A tryptophan on a helix of the target, a DUF1642 domain-containing protein from Lacticaseibacillus paracasei, was the landmark of this site, with two more tryptophans on strands nearby. The binder was a 73-residue minibinder. All structures and binding outcomes here came from computation, and none was measured.

Target sequence: MSEEKLYAVKTDEGEFLSFSDDGDSVWNKAVGHFETDKQKARSWAYNRGGHVVTFVEEPEKVVLTKEQAEIVEEARVSDIPATHISCYTDAYNSEESLLIKAYVNGYTVAKEKKYNVKVPKKWSGDDKHYWSKIRDGSVMLMWAYLSNKDYVIPNQQFTEAEIEHYGLQDCEKEEVTDDGK

Starting binder: SILSKEEVERIVRELARTDRPRMERVLNKMMELKPDLKEFVAFMERNGNSKESILIQLGQARPKLFQEALRLV

The landmark, Trp123, and its companions Trp131 and Trp143 faced the binder's third and fourth helices. Throughout, residues numbered above 120 are the target's and the rest are the binder's. Each candidate was built from and compared with the current lead, initially the starting design.

## Candidate 1: Position 43

F43A was predicted to weaken binding greatly. From helix 3, Phe43 had reached the target's Trp123, Trp131, Leu141, Gly167 and Leu168. With alanine the binder could not be placed reliably, probably because a methyl group left this hydrophobic patch uncovered.

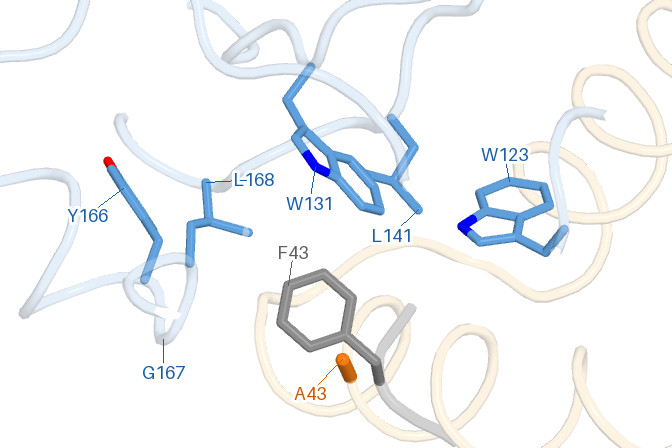
F43A, with the old side chain in gray, the new in orange and target residues, including Trp123, Trp131 and Leu141, in blue. Here and below, any dashes link polar atoms that lie close in one sampled model; the text follows the consensus of the predictions, so the two can differ.

## Candidate 2: Position 58

L58Q brought a large predicted loss. Leu58, on helix 4, had rested against the target's Trp143. No dependable pose emerged, suggesting that a polar amide was a poor partner for that ring.

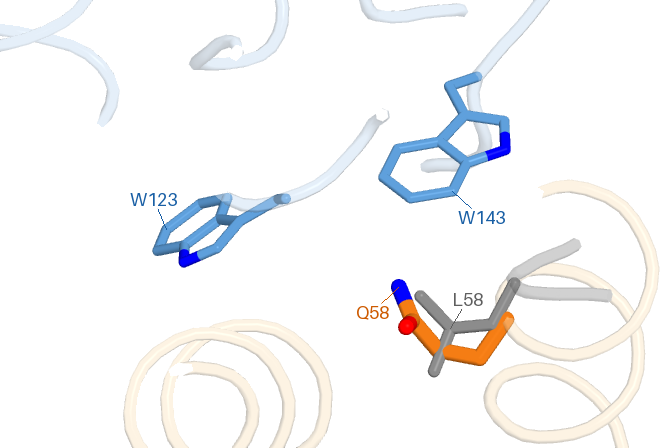
L58Q beside target Trp123 and Trp143.

## Candidate 3: Positions 36, 39 and 47

D36Y/E39L/N47W was predicted to impair binding severely. Along helix 3, Asp36 had met Lys122 and Trp123, Glu39 had met Trp123, and Asn47 had met Leu141. Making all three more hydrophobic left the docking uncertain, with no single swap identifiable as the cause.

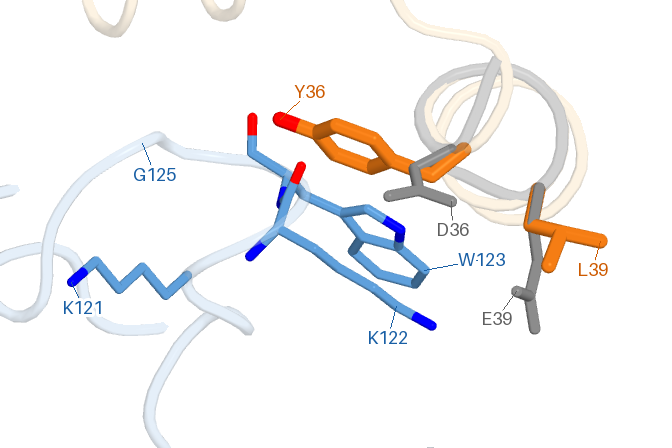
D36Y/E39L laid onto the earlier pose, near target Lys122 and Trp123.

## Candidate 4: Positions 39, 47 and 62

With E39F/N47I/R62F, the binder was predicted to bind far more weakly. Loop residue Arg62 had hydrogen-bonded to the Trp123 backbone, which a phenyl ring cannot do. That may have contributed, but two helix 3 residues also turned nonpolar, and there was no trustworthy complex to inspect.

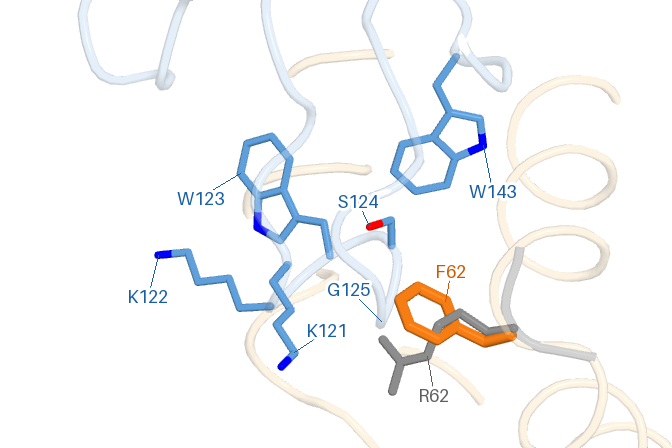
R62F overlaid on the earlier pose, with target Trp123, Ser124 and Gly125.

## Candidate 5: Position 47

N47Q was predicted to strengthen binding and became the current lead. Asn47 had leaned on Leu141, whereas Gln47 hydrogen-bonded to the backbone of the target's Tyr166. The extra methylene presumably brought the amide within reach.

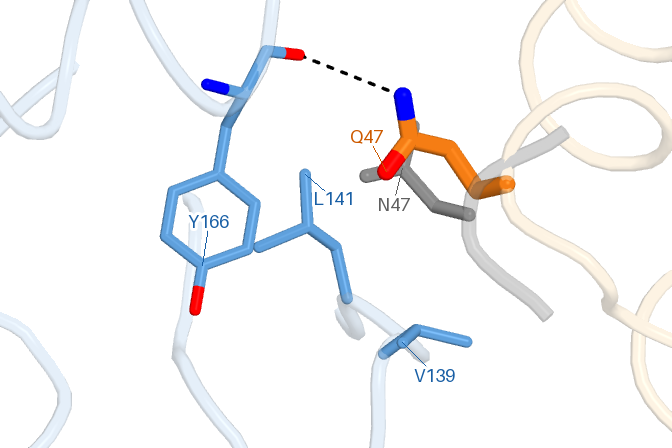
N47Q with target Val139, Leu141 and Tyr166.

## Candidate 6: Position 62

R62N gave a predicted loss. Arg62 had bonded to the Lys122 and Trp123 backbones and lain against Ser124 and Gly125. Asparagine kept no lasting contact, likely being too short to span the gap.

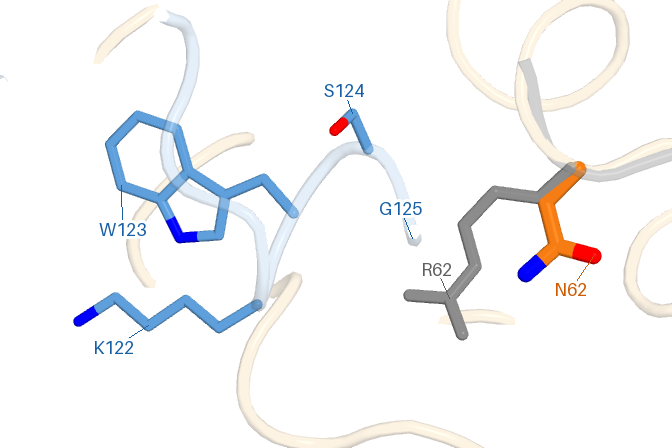
R62N opposite target Lys122 through Gly125.

## Candidate 7: Positions 36, 40 and 58

D36E/F40Y/L58K was predicted to weaken binding sharply. Phe40 had sat among all three target tryptophans, Leu58 against Trp143, and Asp36 beside Lys122. A hydroxyl or a charge in the aromatic patch could explain the unsettled pose, though the swaps were not separated.

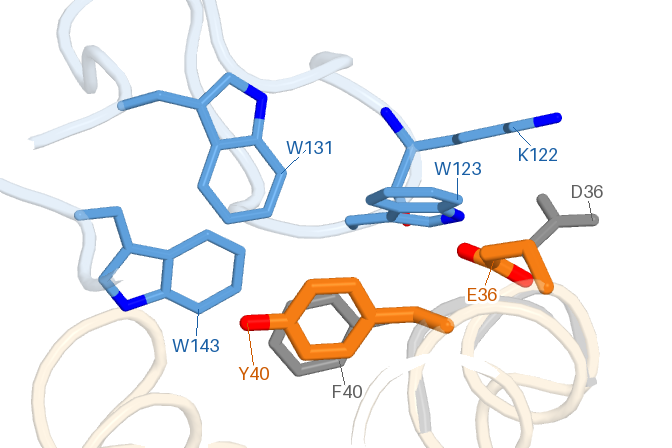
D36E/F40Y placed on the earlier pose, among target Lys122, Trp123, Trp131 and Trp143.

## Candidate 8: Positions 36, 43 and 58

A large predicted loss followed D36E/F43N/L58W. No clear binding mode remained. Asparagine may have stripped hydrophobic cover from Trp131, Leu141 and Leu168, tryptophan may have crowded Trp143, and the longer acid at 36 could also have played a part.

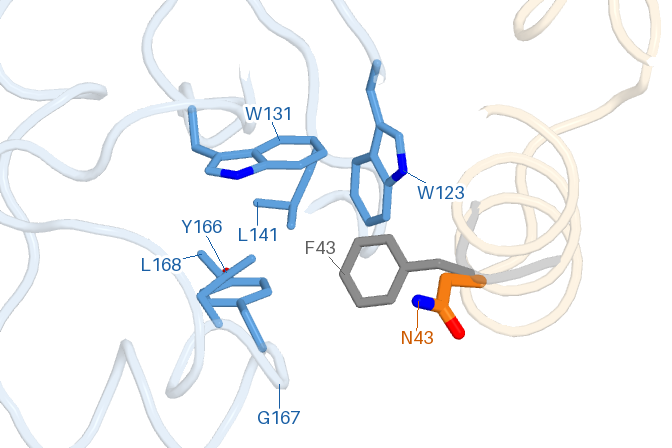
F43N superimposed on the earlier pose, facing target Trp131, Leu141 and Leu168.

## Candidate 9: Positions 5, 47 and 49

K5D/Q47N/N49A left predicted binding essentially unchanged and was not kept. Lys5, on helix 1, had only grazed Tyr145. Position 47 lost its Tyr166 hydrogen bond and loop position 49 left Met140, while Phe43 regained contact with Trp123. The contacts did not clearly explain the even result.

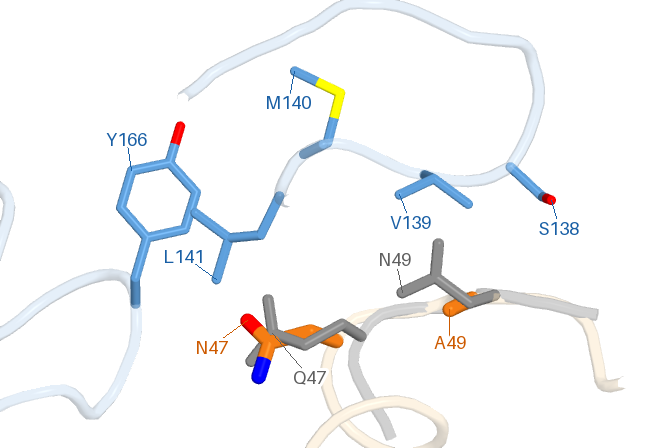
Q47N/N49A near target Ser138, Met140, Leu141 and Tyr166.

## Candidate 10: Positions 37 and 44

L37W/M44V was predicted to improve binding, and both helix 3 swaps joined Gln47 in the current lead. Leu37 had simply touched Trp123. Trp37 also reached Trp143 and hydrogen-bonded to the Trp123 backbone, as an indole NH allows. Val44 kept methionine's contact with Trp131 and added Met142. Meanwhile, Lys34 replaced Arg62 as partner to the Lys122 backbone.

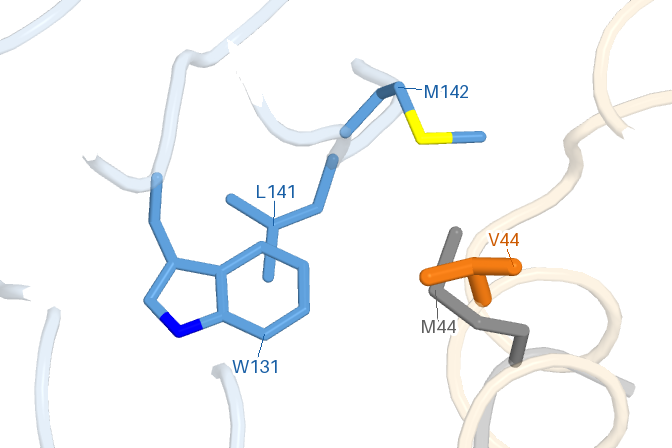
M44V against target Trp131, Leu141 and Met142.

## Candidate 11: Positions 37, 44 and 49

The W37L/V44Q/N49H candidate was predicted to bind more weakly. Leu37 gave up the Trp123 hydrogen bond and the Trp143 contact, and Gln44 traded hydrophobic packing for a bond to the Leu141 backbone. His49 added contacts with Met140 and Met142, apparently too little to compensate.

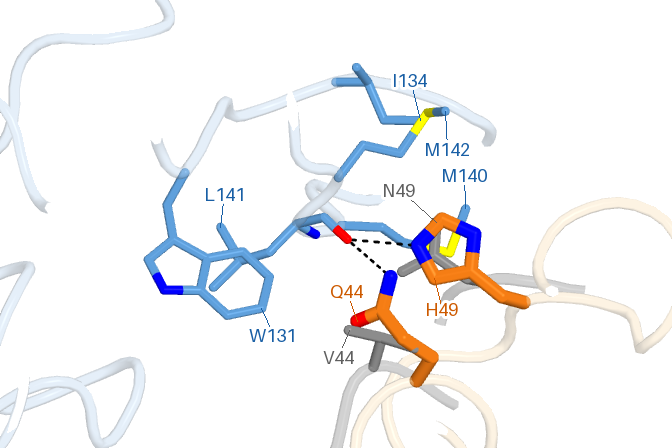
V44Q/N49H with target Trp131, Met140, Leu141 and Met142.

## Candidate 12: Positions 34, 43 and 47

K34Y/F43I/Q47N produced a predicted gain, and all three swaps were carried forward. Loop residue Tyr34 preserved the bond to the Lys122 backbone. Ile43 touched Trp123 in place of Trp131, Leu141 and Leu168, and the restored Asn47 now bonded to the Tyr166 backbone. Asn49 and Ser50 gained bonds to the Met140 and Ser138 backbones, respectively, although Glu39 lost a salt bridge to Lys122 and approached the like-charged Asp170. A smaller hydrophobe at 43 may have let the helix reseat, but the credit belonged to the set.

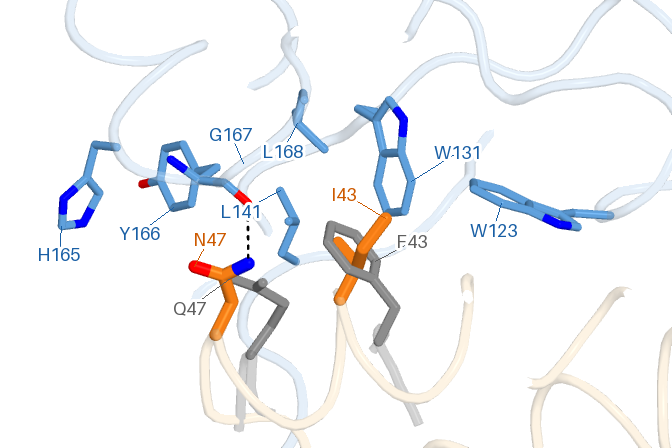
F43I/Q47N amid target Trp123, Trp131, Leu141 and Tyr166.

## Candidate 13: Position 37

W37L alone was predicted to impair binding greatly. Leucine still touched Trp123 but could not bond to its backbone, and the new bonds from Asn49 and Ser50 disappeared. Arg62 recovered its backbone bonds without rescuing the result, suggesting that the indole helped set the whole pose.

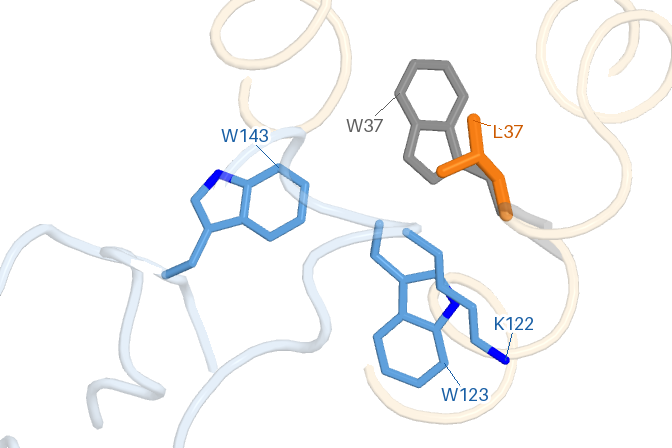
W37L next to target Lys122, Trp123 and Trp143.

## Candidate 14: Position 40

For F40M, the predicted loss was large. Methionine kept Trp123 and Trp143 but missed Trp131 and Met142, and the binder's bonds to the Ser138 and Met140 backbones lapsed. A flexible chain apparently could not bridge the tryptophans as the flat ring had.

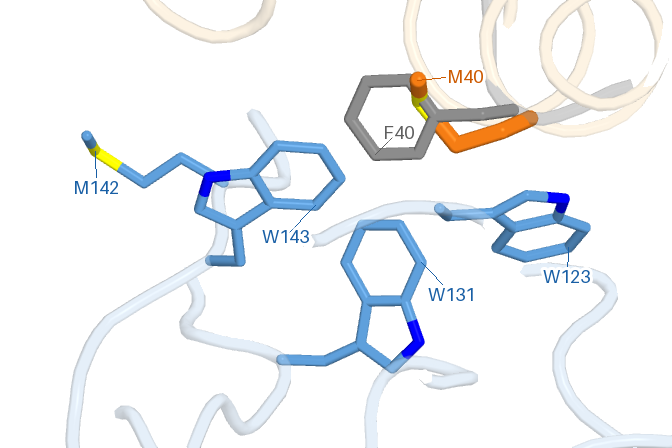
F40M among target Trp123, Trp131, Met142 and Trp143.

## Candidate 15: Positions 43 and 46

I43Y/R46N was predicted to weaken binding severely, leaving the binder's position in doubt. Ile43 had pressed on Trp123, while Arg46, a turn further along, only brushed Tyr166 and Gly167. Tyrosine's bulk or hydroxyl was a plausible cause, though R46N could not be excluded.

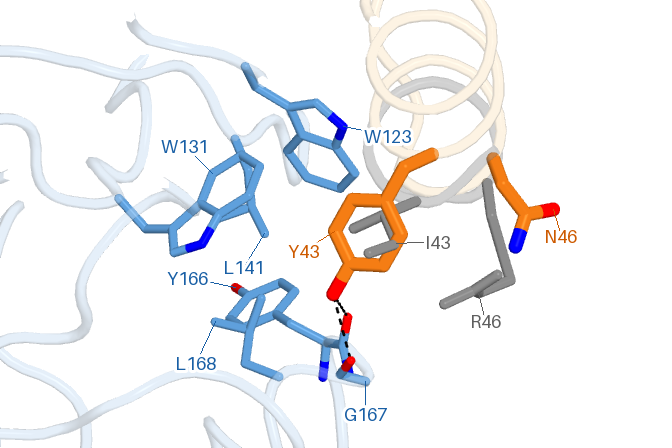
I43Y/R46N near target Trp123, Tyr166 and Gly167.

## Candidate 16: Position 47

N47V led to a large predicted loss. Asn47 had nestled against Leu141 and Tyr166 and bonded to the latter's backbone. Valine lacks an amide and suits helices poorly, either of which might explain why no convincing complex emerged.

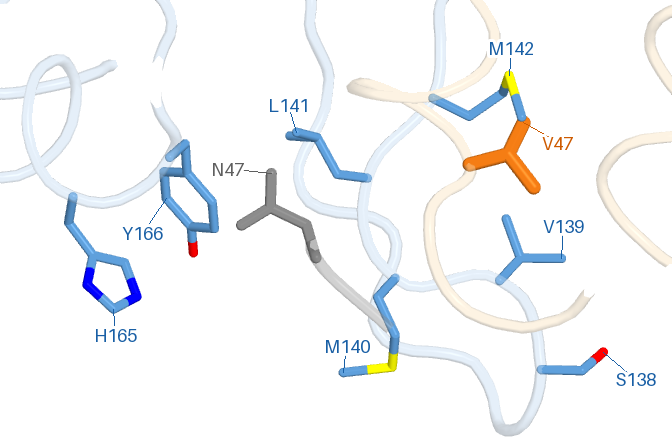
N47V set onto the earlier pose, by target Leu141 and Tyr166.

## Candidate 17: Positions 39 and 40

With E39K/F40L, the binder was predicted to bind much more weakly. Lys39 formed a salt bridge with Asp170, and Leu40 still touched all three tryptophans. However, position 40 lost Met142, and the same backbone bonds vanished as with F40M. That parallel pointed to the missing ring, though E39K was never tried alone.

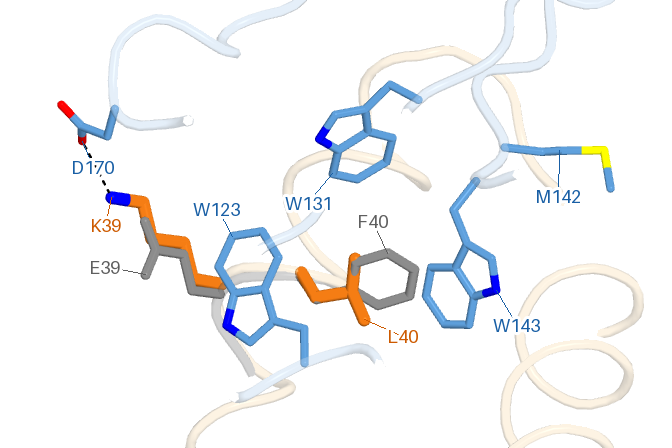
E39K/F40L with target Trp123, Trp131, Met142, Trp143 and Asp170.

## The resulting design

Candidate 12 was the best overall and was predicted to bind far more tightly than the start. It carried K34Y/L37W/F43I/M44V, with position 47 back at asparagine.

Final binder: SILSKEEVERIVRELARTDRPRMERVLNKMMELYPDWKEFVAIVERNGNSKESILIQLGQARPKLFQEALRLV

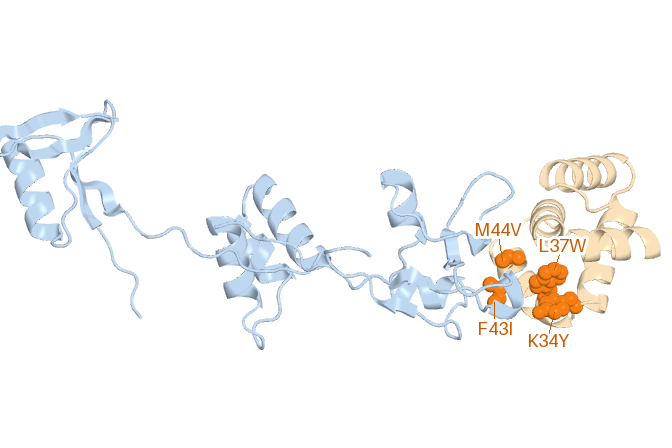
The final complex, with the target pale blue, the binder pale orange and side chains that differ from the start as orange spheres.

## What the target wanted

The predictions favored a hydrophobic face against the target's three tryptophans: tryptophan at binder position 37 to pack and hydrogen-bond, phenylalanine at 40 to bridge the rings, a substantial nonpolar side chain at 43, and leucine at 58 against Trp143. Around that core, they favored hydrogen bonds to the target's backbone, particularly from an amide at 47 to Tyr166, with the preferred length depending on the surrounding sequence. Arginine outperformed asparagine at 62 in an earlier lead, while Tyr34 and Val44 were supported only in combinations.

They disfavored alanine at 43, leucine at 37, a nonaromatic residue at 40, a hydrophobe at 47 and a polar residue at 58.